# Ranking minibinder variants against an Entamoeba protein disulfide isomerase

The target was a putative protein disulfide isomerase from Entamoeba.

Target sequence: MTVVMLLVLLAIVSASKYDTSPKRLKRAQADGGKFFVRYYAPWCGYCQEMSHDFKKLAKELQSSSVTVCQIDCERYPDYCEKAGVDGFPTMKMYNGNDLLSDYNGERKYESMKAFLNDYLQ

Starting binder sequence: DELAVIEFTTPKRPDYIYAFVIRLKNGKLSARLYEAPKDAGKNDNMKRVPLNLDAIIRKYSGEKTLSKAEDFFQDVQRELDR

Folding the sequences together gives this model.
């Protein structure tokens, strides 16, 4: 027996704060520095649950040595596939263009901040 | 641009919930299927299911809207359960 819950979204939700684009991210990475990037889909419940904690992280680190930003994979599906994103949310840590690691810890501000402390100057 | 998301379960995979995502952008139809465990921990994600939908996508590619999303879903559900 199949239980069906139909959700119909007739319009794409507008860009979220701390969103970037593939073009802007690649340009920034070419200049060097450290990047913590969330790959997400706006319809994904797991992504929605962590959104407040991720935005808090981005806000608290906006003047730090780590750039915290996110990519909407509904807008940029081919880029996310090429970046190795097979599910949502995915968080990845970069040094310039070089992938350092995936973040697989808890999706709470304190846990993500503790992970990033090793990269802060 | 139009986006439809259909969440469902299937008898063959009772421990999973699925999301079928259909998009119509600039006249181009695309679709992806995702899965997550029903009793997922807080750190699980929705992962893409590598189901080949090309023939089904072609069947619906003439549509200007997502008015046939339920019919599209029924075809996908039959393919997933095969």
């Amino acid at each position: 027996m199949t239980v069906v819950m139909l959700l119909v979204l007739l319009a794409i939700v507008s860009a979220s704060k701390y969103d970037t684009s593939p073009k802007r991210l690649k340009r920034a990475q070419a200049d060097g520095g450290k990047f913590f990037v969330r790959y997400y889909a706006p319809w994904c419940g797991y992504c929605q649950e962590m959104s407040h904690d991720f935005k808090k992280l981005a806000k608290e680190l906006q003047s730090s040595s780590v750039t915290v930003c996110q990519i909407d994979c509904e807008r940029y599906p081919d880029y996310c596939e090429k970046a190795g994103v097979d599910g949502f949310p995915t968080m990845k840590m970069y040094n310039g263009n070089d992938l350092l690691s995936d973040y697989n810890g808890e999706r709470k501000y304190e846990s993500m901040k503790a992970f990033l402390n090793d990269y802060l100057q | 641009d139009e986006l439809a998301v259909i969440e469902f379960t299937t008898p063959k995979r009772p421990d999973y919930i699925y999301a079928f995502v259909i998009r119509l952008k600039n006249g181009k139809l695309s679709a992806r299927l995702y899965e997550a465990p029903k009793d997922a921990g807080k750190n699980d994600n929705m992962k893409r299911v590598p189901l080949n939908l090309d023939a089904i996508i072609r069947k619906y590619s003439g549509e200007k809207t997502l008015s046939k999303a339920e019919d599209f879903f029924q075809d996908v559900q039959r393919e997933l359960d095969r």

All structures and binding effects here are computed, not measured, and may be mistaken.

## Round 1: T9Q+M46F

T9Q+M46F was predicted to be binding-neutral relative to the starting design, which served as the reference (the best design so far) and remained so. In the binder's loop, M46 had rested against target W43, C44 and Y46. Phenylalanine lost C44 but kept the aromatic neighbors and the backbone hydrogen bond to target F88, suggesting that another large hydrophobic residue can fill this spot.

On the binder's first strand, Q9 gave up the backbone bond to target V3, and binder L3 and V5 came unpaired from target L9 and L7, at no apparent net cost.

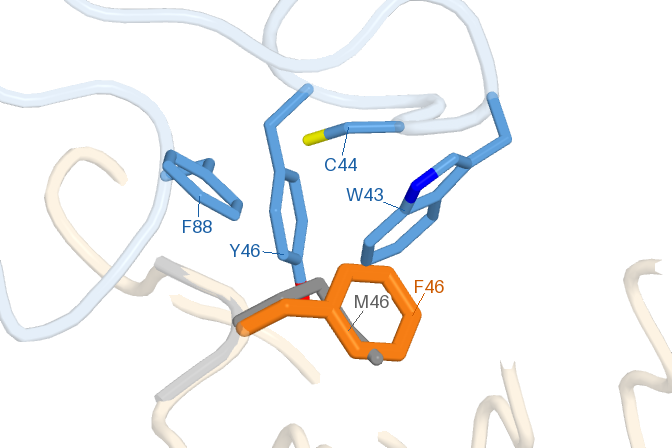
M46F beside target W43, C44, Y46 and F88, with the old side chain gray, the new one orange and target residues blue. The close-ups each come from a single predicted structure, whose polar contacts are dashed; the discussion ignores those that don't recur across predictions.

## Round 2: E7D+N43D

As a variant of the reference, E7D+N43D was modelled as a weaker binder and was set aside. D7 in the first strand still paired with the backbone of target M5, and D43 in the loop kept its backbone bond to target R107. These unchanged contacts do not explain the loss, and neither substitution can be singled out.

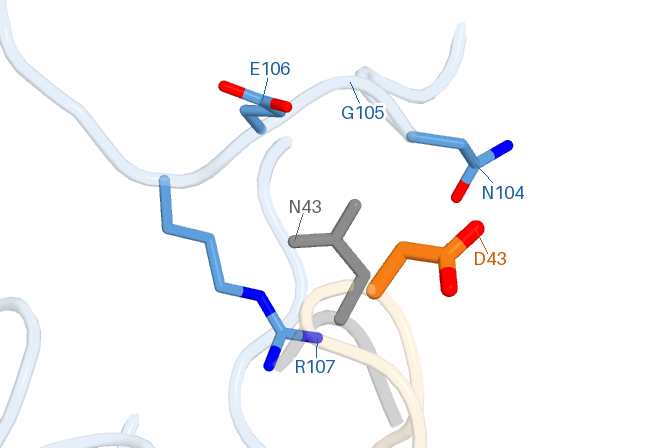
N43D beside target N104, G105, E106 and R107.

## Round 3: L3P+K42R

L3P+K42R was expected to leave the binder less able to bind, so the reference stayed. Binder L3 had paired with the backbone of target L9 and leaned on target E74. Proline made only glancing contact, and the strand's bonds to target L7 and M5 also vanished. Proline has no amide hydrogen to donate, so it may have frayed the strand. In the loop, R42 gained a salt bridge to target E106, which did not rescue the pair.

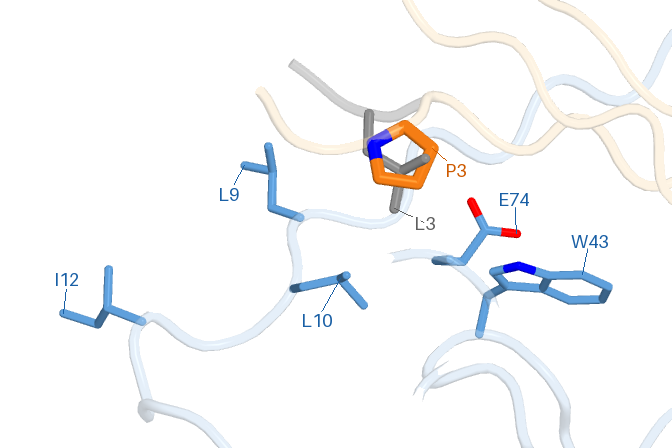
L3P with target L9, L10, I12, W43 and E74.

## Round 4: L3W

In the modelled complex, L3W was an affinity-reducing change and was not kept. Tryptophan settled against target P42 and W43, abandoning leucine's contacts with target L9 and E74. Hydrogen bonds from binder V5, T9 and Q77 to the target's N-terminal strand went too. The indole was probably too bulky to sit where leucine had.

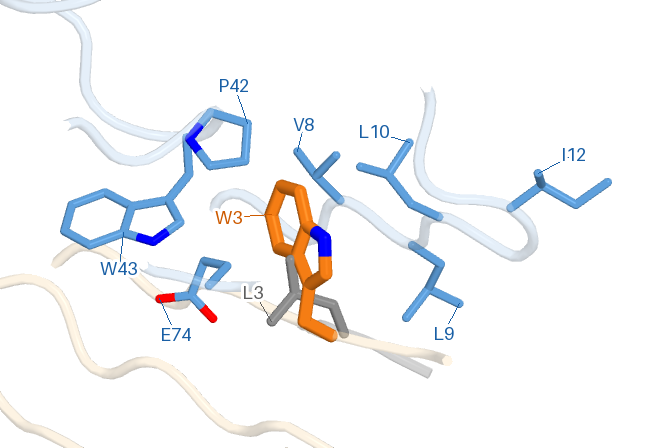
L3W with nearby target residues, including L9, P42, W43 and E74.

## Round 5: D44G

For D44G, the computed binding result was a gain over the reference. The loop aspartate had lain against target Y46 while its backbone bonded to target R107. Glycine kept that bond, although both it and binder A40 lost their packing with Y46. An improvement despite less contact suggests that the loop benefited from extra room, or from backbone angles that glycine reaches easily. This variant became the reference.

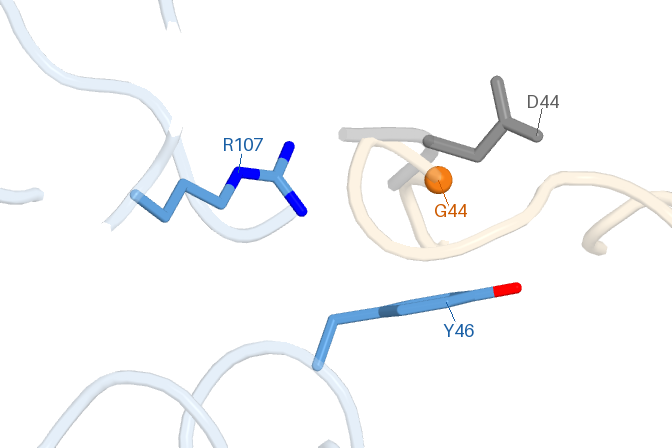
D44G beside target Y46 and R107.

## Round 6: F8V+R32W

F8V+R32W was a predicted loss for binding and was dropped. Binder position 8 only grazed the target's N-terminal strand with either residue. R32, on the binder's third strand, had touched target P77 and formed salt bridges with D78 and E81 on the same helix. Tryptophan retained only the P77 contact. Removing a positive charge from this acidic patch is the likelier cause, though it was not tested alone.

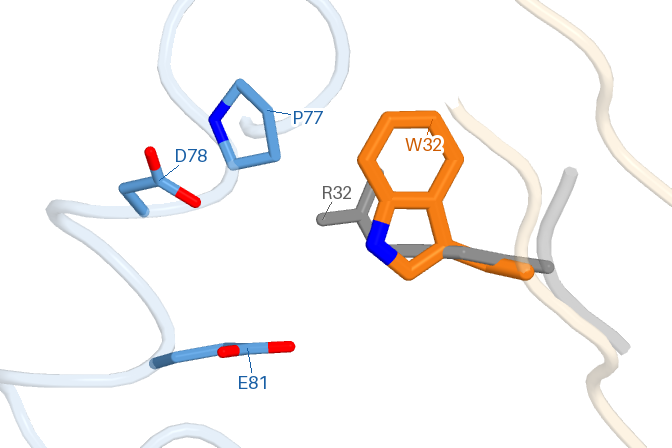
R32W opposite target P77, D78 and E81.

## Round 7: E2M+G44Y

The E2M+G44Y variant was modelled as a far weaker binder than the reference and was discarded. Near the binder's N-terminus, E2 had merely brushed target L10, and methionine found no lasting partner. Y44 kept the backbone bond to target R107 and restored packing against target Y46, while new hydrogen bonds appeared elsewhere.

Aspartate and tyrosine at position 44 thus both touched Y46, and both belonged to designs that trailed the glycine version. That fits a loop better off without a side chain here, although E2M may have contributed.

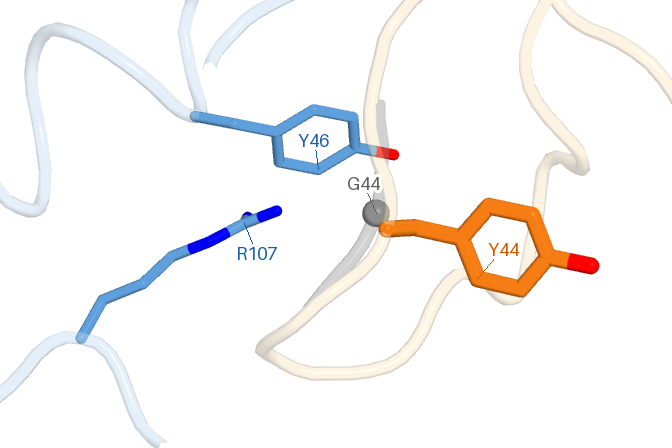
G44Y beside target Y46 and R107.

## Round 8: K42G+N45T

In the computed complex, K42G+N45T was affinity-neutral, leaving the reference in place. Loop position 42 bonded to target R107 through its backbone, which glycine could do as well. T45 lost asparagine's hydrogen bond to the backbone of target P89, but lay against target G87 and F88 and bonded to R107. Binder N43 also picked up the backbone of target G105, so gains and losses may have cancelled.

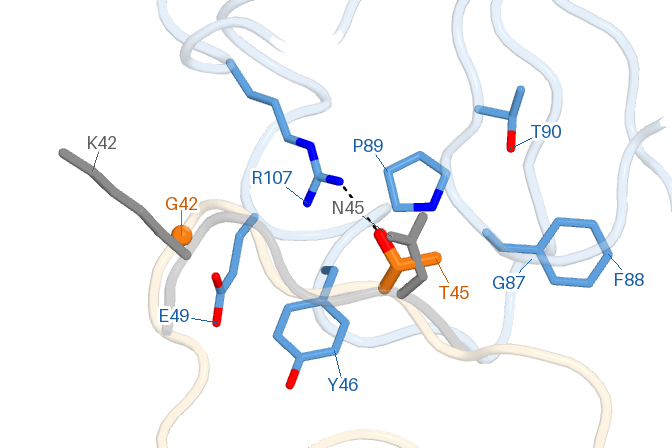
N45T and K42G with target residues including Y46, G87, F88, P89 and R107.

## Round 9: R32Y+N43H

For R32Y+N43H, predicted binding fell below that of the reference, which was retained. Like tryptophan before it, Y32 touched target P77 but could not replace the salt bridges to D78 and E81. In the loop, H43 lost the backbone bond to target R107 and only skimmed that region. Either change could have mattered: both positions had appeared in earlier losing pairs, and neither was isolated.

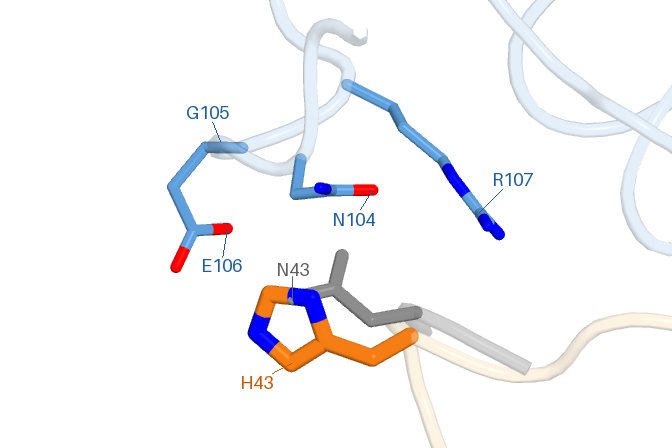
N43H beside target N104, G105, E106 and R107.

## Round 10: P11Y

P11Y was computed to be a loss for binding and was not carried forward. Proline and tyrosine both rested on target M1, so the contacts offer no explanation. One possibility is that proline's rigidity helped shape the loop following the binder's first strand.

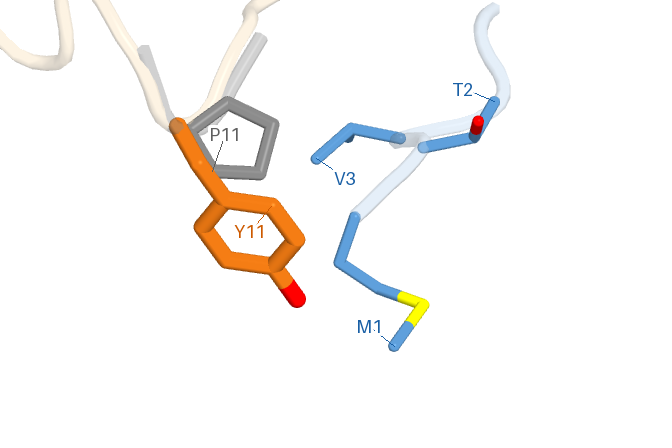
P11Y near target M1, T2 and V3.

## Round 11: F20L+F73Q

As a variant of the reference, F20L+F73Q was predicted to be a stronger binder. Position 20, on the binder's second strand, had no persistent target contact before or after. On its second helix, F73 had packed against target V4, which glutamine hardly reached. Binder A19 also eased off target W43, and binder K42 came near the like-charged target K108.

None of this accounts for the gain, which might instead reflect the binder's internal packing. Both substitutions joined D44G in the new reference.

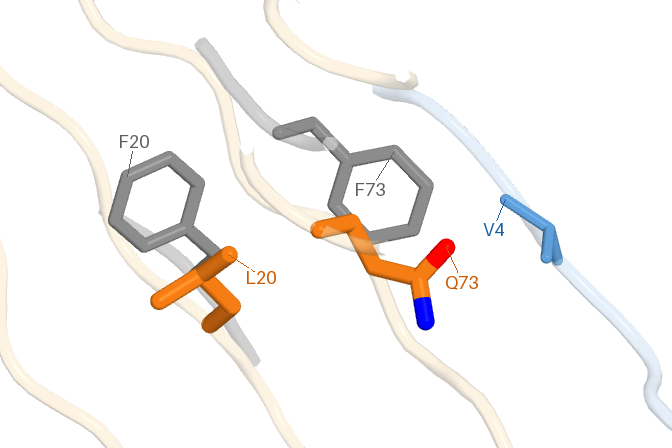
F73Q and F20L, shown with target V4.

## Round 12: A19Q+A40L

A19Q+A40L was expected to leave the binder much less able to bind and was rejected. On the second strand, A19 had only lightly touched target W43, whereas glutamine pressed against it. Loop position 40 stayed at the fringe of target Y46 with either residue. A longer, polar side chain may have crowded the hydrophobic surface that receives W43, but A40L could share the blame.

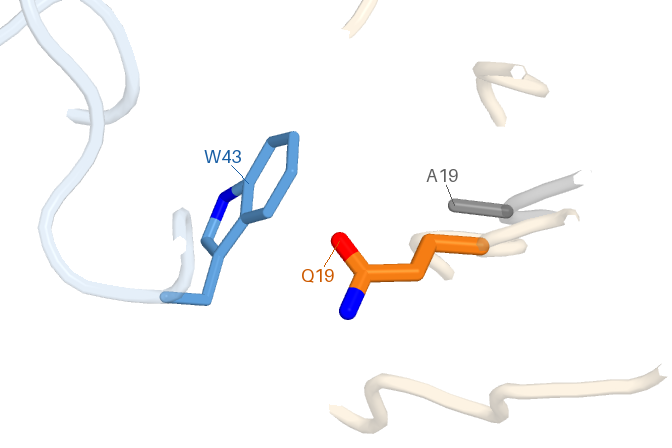
A19Q beside target W43.

## Round 13: K42A

In the modelled complex, K42A was an affinity-neutral change, so the reference kept its lysine. Alanine preserved the loop's backbone bond to target R107 and removed the positive charge near target K108, while binder N43 gained a bond to the backbone of target G105. Together with round 8, this suggests that the lysine side chain contributed little overall.

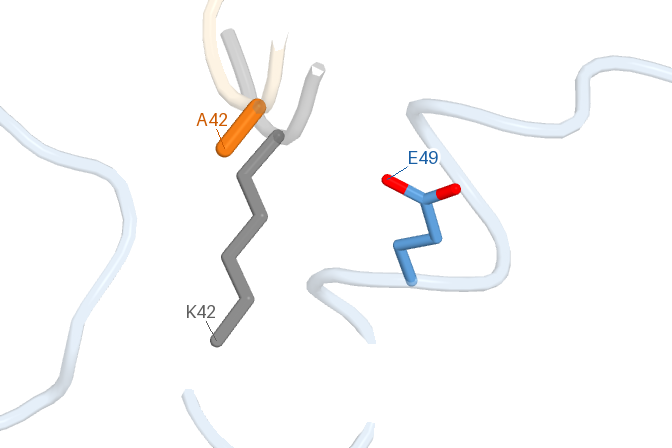
K42A, shown with target E49.

## Round 14: V5R+R48H

For V5R+R48H, the predicted result was a large loss of binding, and the reference stood. On the first strand, R5 still lay against target W43 and added a bond to its backbone, but its strand partner shifted from target L7 to L6. In the loop, H48 kept the backbone pairing with target D86. Elsewhere, binder L3 left target E74, and binder R32 lost its salt bridge to target D78.

A long, charged residue in place of a compact valine may have displaced the strand. Histidine also removed most of the positive charge near an acidic part of the target, so both substitutions are suspects.

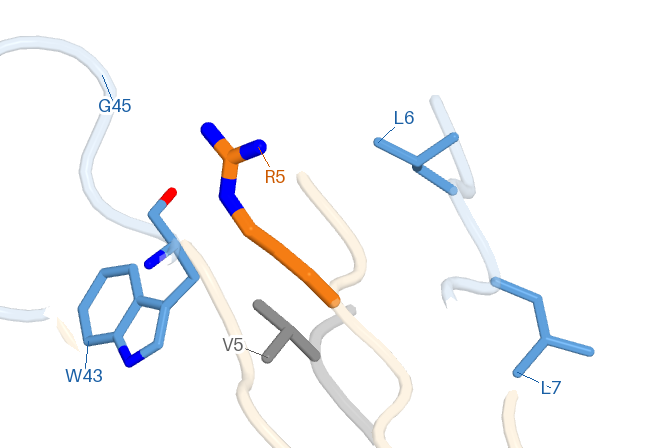
V5R with target L6, L7, W43 and G45.

## Round 15: E7F+R23K

E7F+R23K was a predicted gain for binding and became the reference. On the first strand, F7 lost glutamate's backbone pairing with target M5 and sat loosely near target V3, V4 and W43. On the second, K23 preserved arginine's salt bridge to target E74 and its hydrogen bond to that residue's backbone, and added close packing there. Binder A19 settled back against target W43.

Phenylalanine may suit its nonpolar surroundings better than glutamate did, and lysine may fit E74 more snugly, but the credit belongs to the pair.

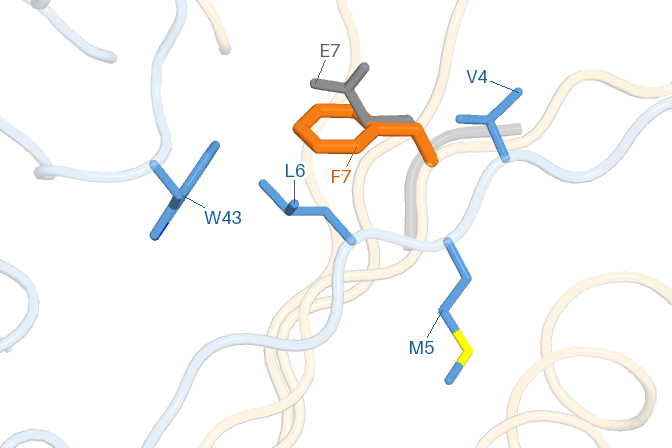
E7F with target V4, M5, L6 and W43.

## Round 16: L3I

The L3I variant was modelled as about as effective a binder as the reference, which stayed unchanged. Isoleucine kept the contact with target E74 and added packing and a backbone bond with target L9, while binder K23 lost its packing against E74. Set beside the proline and tryptophan results, this suggests that position 3 suits a medium-sized aliphatic residue, whatever its branching.

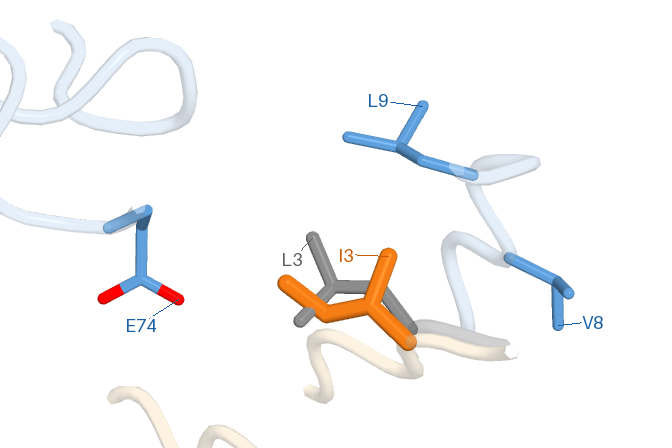
L3I with target V8, L9 and E74.

## The best design and what the predictions favor

The best design was the reference from round 15, carrying E7F+F20L+R23K+D44G+F73Q. Its predicted binding was far better than that of the start, and its interface was modelled with confidence.

Final binder sequence: DELAVIFFTTPKRPDYIYALVIKLKNGKLSARLYEAPKDAGKNGNMKRVPLNLDAIIRKYSGEKTLSKAEDFQQDVQRELDR

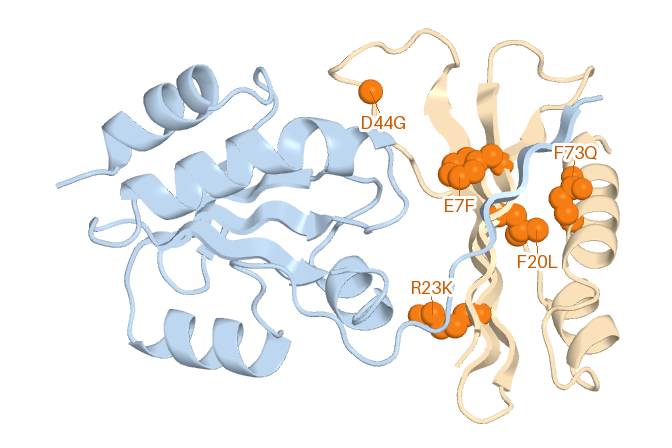
The whole final complex, with the target pale blue, the binder pale orange and side chains that differ from the start as orange spheres.

The predictions favor a hydrophobic surface around target W43, Y46 and F88. Binder V5, A19, V21 and A36 supplied compact side chains, and Y34 and M46 larger ones. Against the target's acidic residues, they favor positive charges: binder K23 at E74, R32 at D78 and E81, and R48 at E81. Leucine or isoleucine at binder position 3 suited the flank of E74.

The binder's loop relied heavily on backbone hydrogen bonds. Positions 42 to 44 held target R107, while N45, M46 and R48 bonded to the target's main chain at F88, P89 and D86. Glycine at 44 was the only substitution to improve predicted binding on its own, and position 42 tolerated small residues. Backbone pairing with the target's N-terminal strand seemed dispensable, since the best design did without it.

The predictions argue directly against tryptophan at binder position 3 and tyrosine at 11. With less certainty, because the evidence came from paired substitutions, they also argue against proline at 3, aromatics at 32, replacing N43, bulk at 44, and long polar or charged side chains at 5 and 19 beside target W43.